# Fitting a minibinder to a shallow helical surface

Glycine and alanine offer a binder little to grip. On this target, the proteasome activator complex subunit 4 C-terminal domain-containing protein, such small residues lay along a helix among leucines, with a tryptophan nearby and polar groups around the edges. The chemical problem was to cover that uneven surface without crowding it or burying unpaired polar atoms.

Target sequence: MEELPIFFLSDLVKRHAGVLGLSACILSSPYDVPTWMPQLLMDLSAHLNDPQPIEMTVKKTLSNFRRTHHDNWQQHKQQFTDDQLLVLTDLLVSPCYYA

Starting binder, 89 residues: SDDDDEYYEELLEKFKKLFKKAIDKRIKDDEDKEELEELFSEHAEMLFDNDGDIVEKAIEEDPEGFAESFFKTLLIILKYRKKKRRKKR

The two are predicted to dock like this:
């Protein structure tokens, strides 16, 4: 693997910045699910297989989302489509095992 | 600590200026500009509250690129809020 060529490293810095921004917006609504949140969670999930440190940011964000939305999850899940719920179910289990 | 708070506030102000430049370059509608600045105020502090050290390094590495990326994220949110306003009317 040509692990991290110089332009590829710059792309990872920009990608990590994007993930950090997504994380901030998601975590700013810890007890509700605004209409935009399912889309941001899908955008975040696309980075789960990125190299470190991006992967850790994604998993930490999903872990925190799970923690703050757990108690009322049956109501929260109604804001998501079935396809989105399938993605989230996979991701919420995976971050717990990885952490 | 008080030192971390002052440092993060300085970094946030620097980041806010870059974010405003991104708005001014791409957004013509004054209402949209105001709403994007409001969204910044609502969401930007969490950047530093959750992963401040990592965010600091990412901003220092590419401050304009980070501001641009955050602008694109908040633009998604704005689009959803505008859809909600249209349905309300």
């Amino acid at each position: 693997m040509e692990e991290l060529p110089i332009f590829f490293l710059s792309d990872l810095v920009k990608r990590h910045a994007g993930v950090l921004g997504l994380s901030a917006c998601i975590l700013s609504s810890p007890y509700d699910v605004p209409t935009w949140m399912p889309q941001l969670l899908m955008d975040l999930s696309a980075h789960l297989n990125d190299p470190q440190p991006i992967e850790m940011t994604v998993k930490k964000t999903l872990s925190n989302f799970r923690r703050t939305h757990h108690d009322n999850w049956q109501q929260h899940k109604q804001q998501f489509t079935d396809d989105q719920l399938l993605v989230l179910t996979d991701l919420l289990v995976s971050p717990c095992y990885y952490a | 600590s008080d030192d971390d708070d002052e440092y993060y506030e300085e970094l946030l102000e620097k980041f806010k200026k870059l974010f405003k430049k991104a708005i001014d370059k791409r957004i013509k509608d004054d209402e949209d500009k105001e709403e994007l600045e409001e969204l910044f105020s609502e969401h930007a502090e969490m950047l530093f509250d959750n992963d401040g050290d990592i965010v600091e390094k990412a901003i220092e590495e590419d401050p304009e690129g980070f501001a641009e990326s955050f602008f694109k994220t908040l633009l998604i949110i704005l689009k959803y809020r505008k859809k909600k306003r249209r349905k309300k009317r």

All structures and outcomes here were computed, and none was tested in the laboratory. Each trial applied one or more swaps to the incumbent, the best binder so far, and was judged against it.

## Along the target's central helix

Trial 1 combined D62Y, in a binder loop, with S69I in helix 4, and was expected to reduce affinity sharply. D62 had only grazed the target's V13 and K14, while S69 had hydrogen-bonded to the backbone of its G18. Isoleucine cannot make that bond, but the variant could not be placed reliably on the target, and neither swap could be blamed individually.

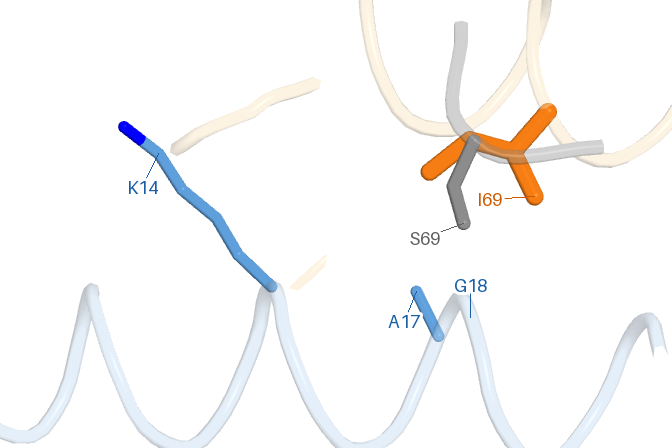
The S69I swap near the target's K14, A17 and G18, with the old side chain gray, the new one orange and target residues blue. Each close-up shows one of several predicted models, with close polar atoms joined by dashes; the discussion ignores those that don't recur across predictions.

Trial 2 made M46I in helix 2, giving what was expected to be a weaker binder. Methionine had rested against the target's A24 and L27; isoleucine kept A24 but traded L27 for S28. The shorter, branched side chain probably could not reach the leucine.

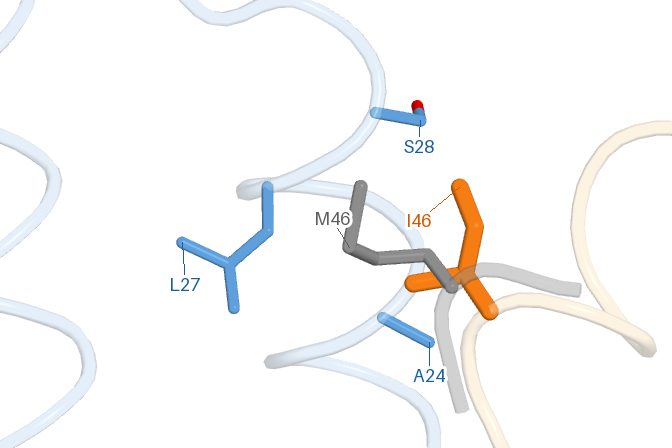
M46I beside the target's A24, L27 and S28.

## Toward the target's W36 and H16

In trial 3, I77Y in helix 4 was predicted to be very harmful. Isoleucine had fitted among the target's C25, W36 and L40, whereas tyrosine lost L40. The binder's H43 and Y80 also lost the target's W36 and T35, respectively. New hydrogen bonds from binder residues D62 and S69 did not compensate, and the rigid ring may have displaced the helix.

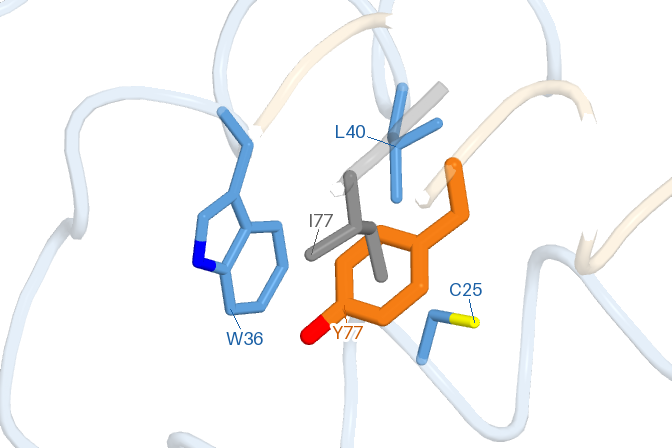
I77Y with the target's C25, W36 and L40.

Trial 4 introduced I54D in helix 3 and was expected to enhance affinity. Isoleucine had touched the target's L20; aspartate retained that contact and added H16. A small polar group may have suited the histidine's surroundings better, although no hydrogen bond or salt bridge to it appeared. This variant became the incumbent.

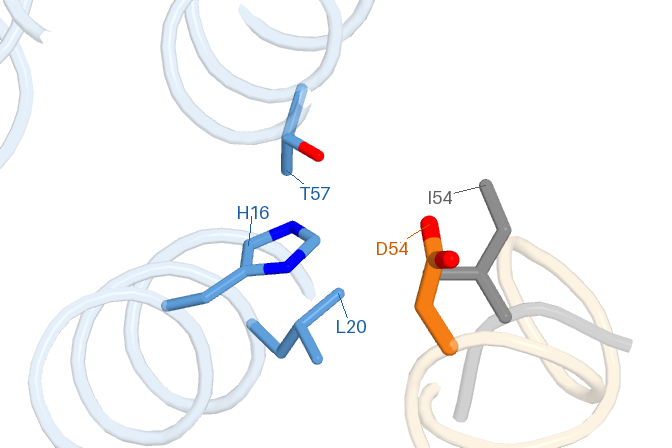
I54D near the target's H16, L20 and T57.

## Around the target's A17, L20 and G21

The swap in trial 5, F66A in helix 4, was predicted to be harmful. The phenyl ring had covered the target's A17, which alanine scarcely reached, and the binder's F70 lost the target's C25. Despite gains elsewhere, including a hydrogen bond from the binder's H43 to the target's S28, a small target residue seemed to need a large partner.

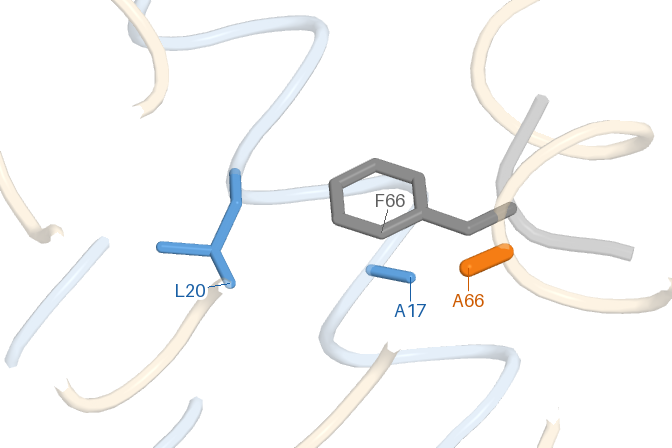
F66A with the target's A17 and L20.

Trial 6 paired L47A in helix 2 with F66A and was expected to yield a weaker binder. L47 had nestled against the target's L20 and A24, and F66 against its A17; the alanines only brushed these residues. Because F66A was already unfavorable alone, the leucine's share of the loss remained unclear.

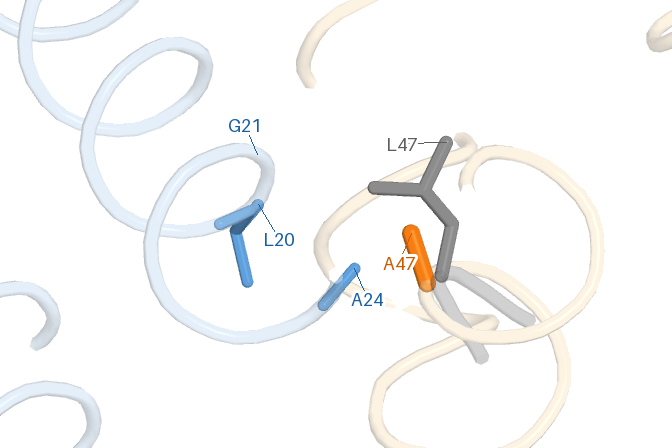
L47A facing the target's L20, G21 and A24.

Trial 7 brought together E42R in helix 2 and D54N, and the pair was predicted to be helpful. Binder position 42 hardly met the target's S28 before or after, while N54 kept the target's H16 but left L20. The binder's E61 gained packing against the target's S10, its V55 lost the target's L20, and its D51 lost a salt bridge to the target's K60.

These contacts did not readily explain the gain. Both swaps made the acidic binder less negative, which may have mattered, but neither was tested alone. Both were carried forward in the new incumbent.

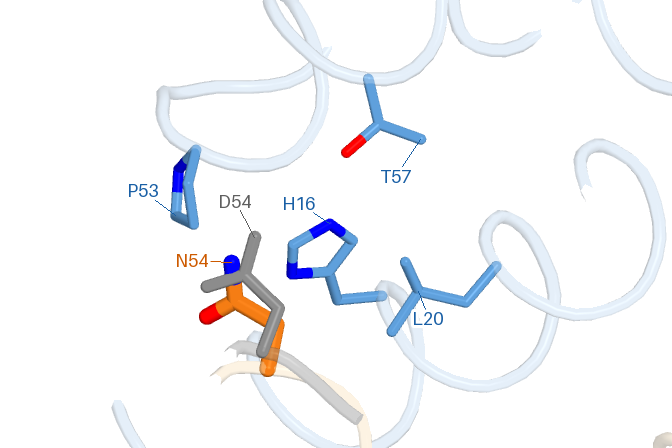
D54N among the target's H16, L20, P53 and T57.

With F70V in helix 4, trial 8 was expected to produce a much weaker binder. Phenylalanine had lain over the target's G21 and C25, and the valine variant gave no trustworthy model of the complex. Glycine leaves room for a flat ring to approach the backbone, a space that valine was probably too short to fill.

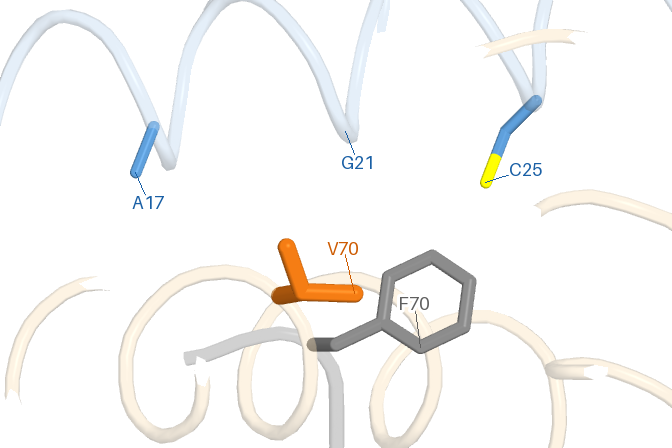
F70V opposite the target's A17, G21 and C25.

## The patch around the target's W36

Trial 9 tested Y80E in helix 4, which was expected to reduce affinity. Tyrosine had spanned the target's T35, W36 and Q39, but glutamate touched only W36. The likely cost was exchanging a broad aromatic surface for a charge that found no partner.

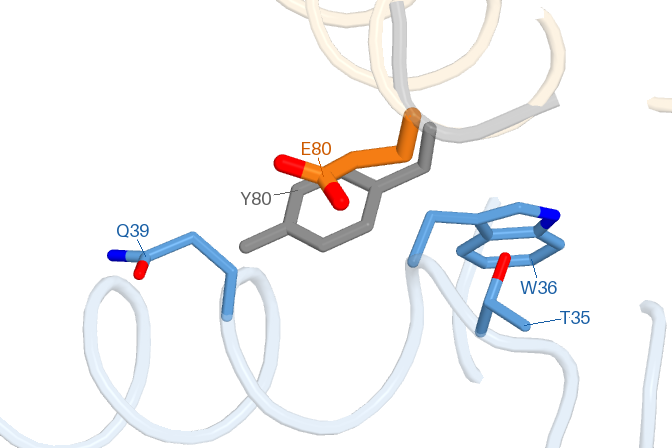
Y80E beside the target's T35, W36 and Q39.

A large drop in affinity was predicted for I77A in trial 10. Alanine kept the target's W36 but lost C25 and L40, and the binder's N50 and E61 lost hydrogen bonds to the target's S23 and S10. Taken with the tyrosine result, this suggested that the site needed filling by a side chain of suitable size and shape.

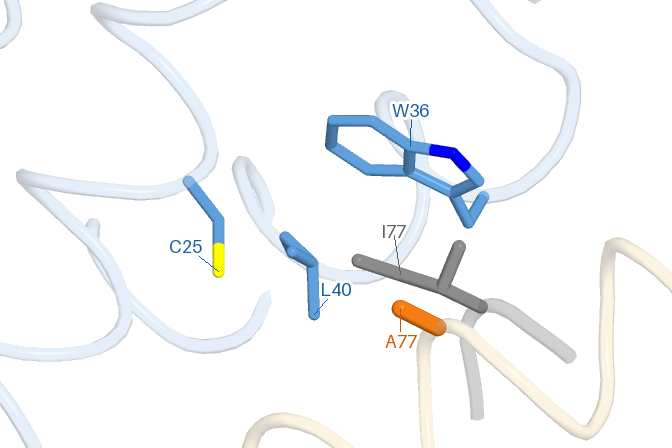
I77A with the target's C25, W36 and L40.

## The polar rim

Trial 11 joined N50T in helix 2 to D51Q in the following loop and was predicted to be harmful. N50 had hydrogen-bonded to the target's S23 and leaned on its L27; threonine lost the bond and almost all contact with L27. Q51 touched the target's L20 just as aspartate had. That pointed toward position 50, though the paired swaps left the cause unsettled.

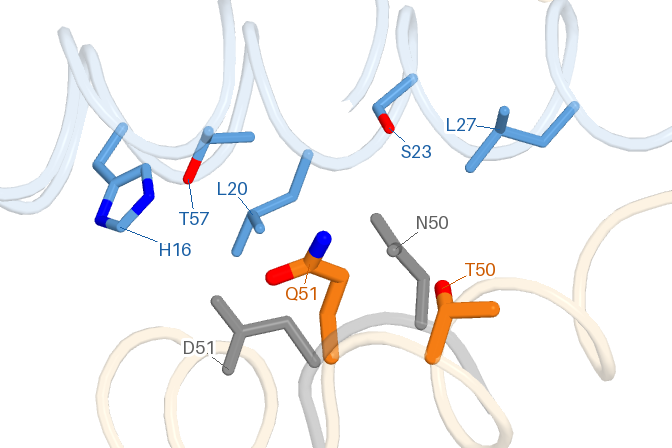
N50T and D51Q near the target's H16, L20, S23, L27 and T57.

In trial 12, E61D in helix 3 was predicted to be harmless but no improvement, and was not kept. Aspartate preserved the hydrogen bond to the target's S10 and the contact with V13, gave up packing on S10, and formed a salt bridge with the target's K14. These changes may have offset one another.

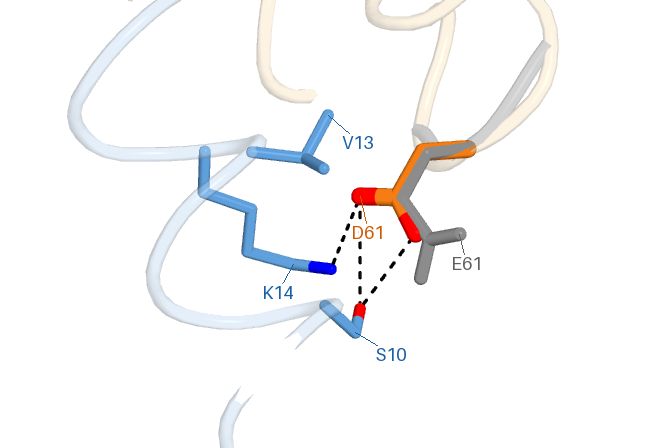
E61D alongside the target's S10, V13 and K14.

Trial 13, D51E, was expected to leave affinity about the same, so the incumbent stayed. The longer acid still touched the target's L20 and also reached T57, hydrogen-bonding to it, and K60, forming a salt bridge. Polar pairs at an edge compete with water, which could explain why extra contacts brought no clear benefit.

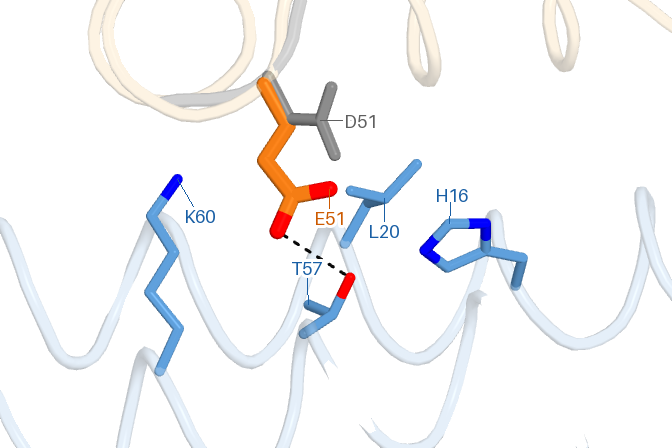
D51E with the target's H16, L20, T57 and K60.

## The nonpolar contacts of helices 2 and 4

Trial 14 repeated M46I on the newer incumbent and was expected to reduce affinity. Once more, binder residue 46 kept the target's A24 and exchanged L27 for S28. A new hydrogen bond from the binder's H43 to that serine did not rescue it, supporting the inference that methionine's reach mattered.

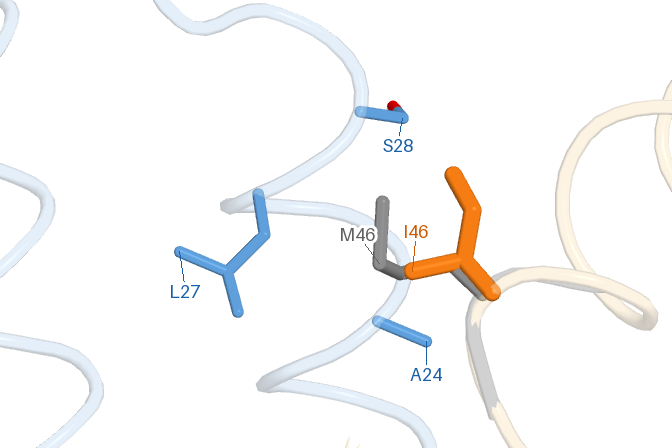
M46I next to the target's A24, L27 and S28.

For trial 15, I76L and I77M in helix 4 were together predicted to be neutral, and were not adopted. I76 had packed against the target's L40, whereas leucine merely skimmed Q39, L40 and D43. Methionine preserved I77's contacts with the target's C25, W36 and L40, and the binder's K84 gained the target's T35. Unlike tyrosine or alanine, a flexible chain of moderate size apparently fitted position 77.

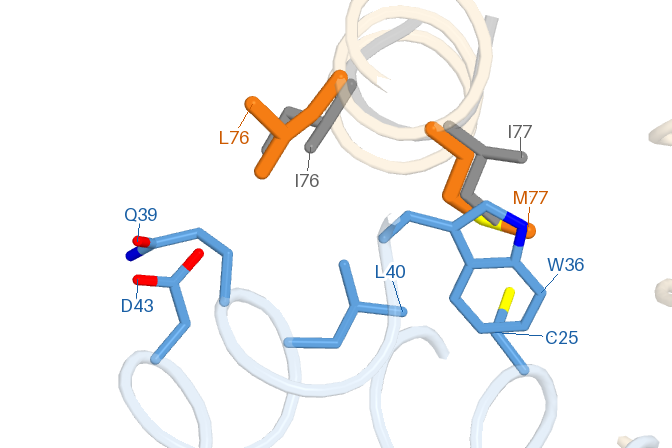
I76L and I77M by the target's C25, W36, Q39, L40 and D43.

Trial 16 made L47A alone, and the result was expected to be a far weaker binder. Alanine lost the target's L20 and hardly reached A24, while the binder's M46 and N50 both lost the target's L27. The leucine probably helped seat helix 2. The contacts did not explain why this loss exceeded that of trial 6, which began from a different incumbent.

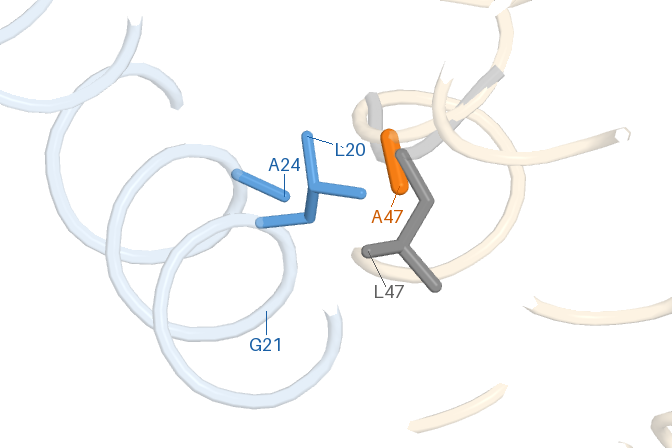
L47A across from the target's L20, G21 and A24.

## What the target wanted

The best design came from trial 7 and differed from the start by E42R and I54N. It was expected to be a stronger binder than the starting design, and its interface was modelled with confidence.

Final binder: SDDDDEYYEELLEKFKKLFKKAIDKRIKDDEDKEELEELFSRHAEMLFDNDGDNVEKAIEEDPEGFAESFFKTLLIILKYRKKKRRKKR

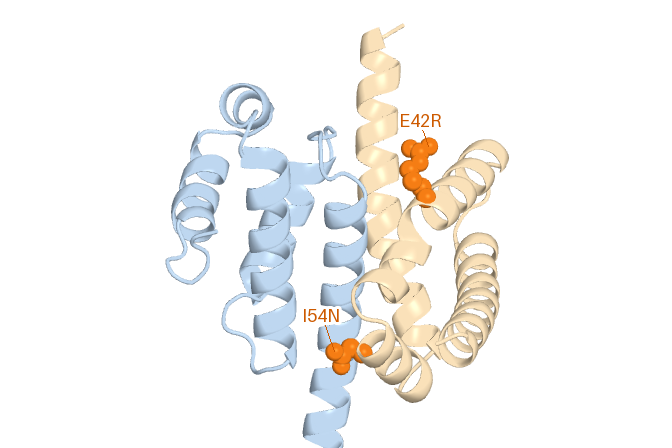
The whole final complex, with the target pale blue, the binder pale orange and side chains that differ from the start as orange spheres.

The predictions favored substantial nonpolar side chains over the target's small central residues: the binder's L47 on L20 and A24, F70 on G21 and C25, F66 on A17, and M46 stretching from A24 to L27. Against the target's C25, W36 and L40, binder position 77 suited isoleucine, with methionine tolerated alongside I76L. The binder's Y80 supplied a broad ring beside the target's W36.

At the rim, the predictions favored a small polar residue at binder position 54, near the target's H16, and tentatively N50 opposite the target's S23. Either acid served at binder positions 51 and 61, where added salt bridges brought no predicted advantage. The changes to avoid were shrinking the nonpolar anchors, putting isoleucine at 46, tyrosine at 77 or glutamate at 80, and combining D62Y with S69I or N50T with D51Q.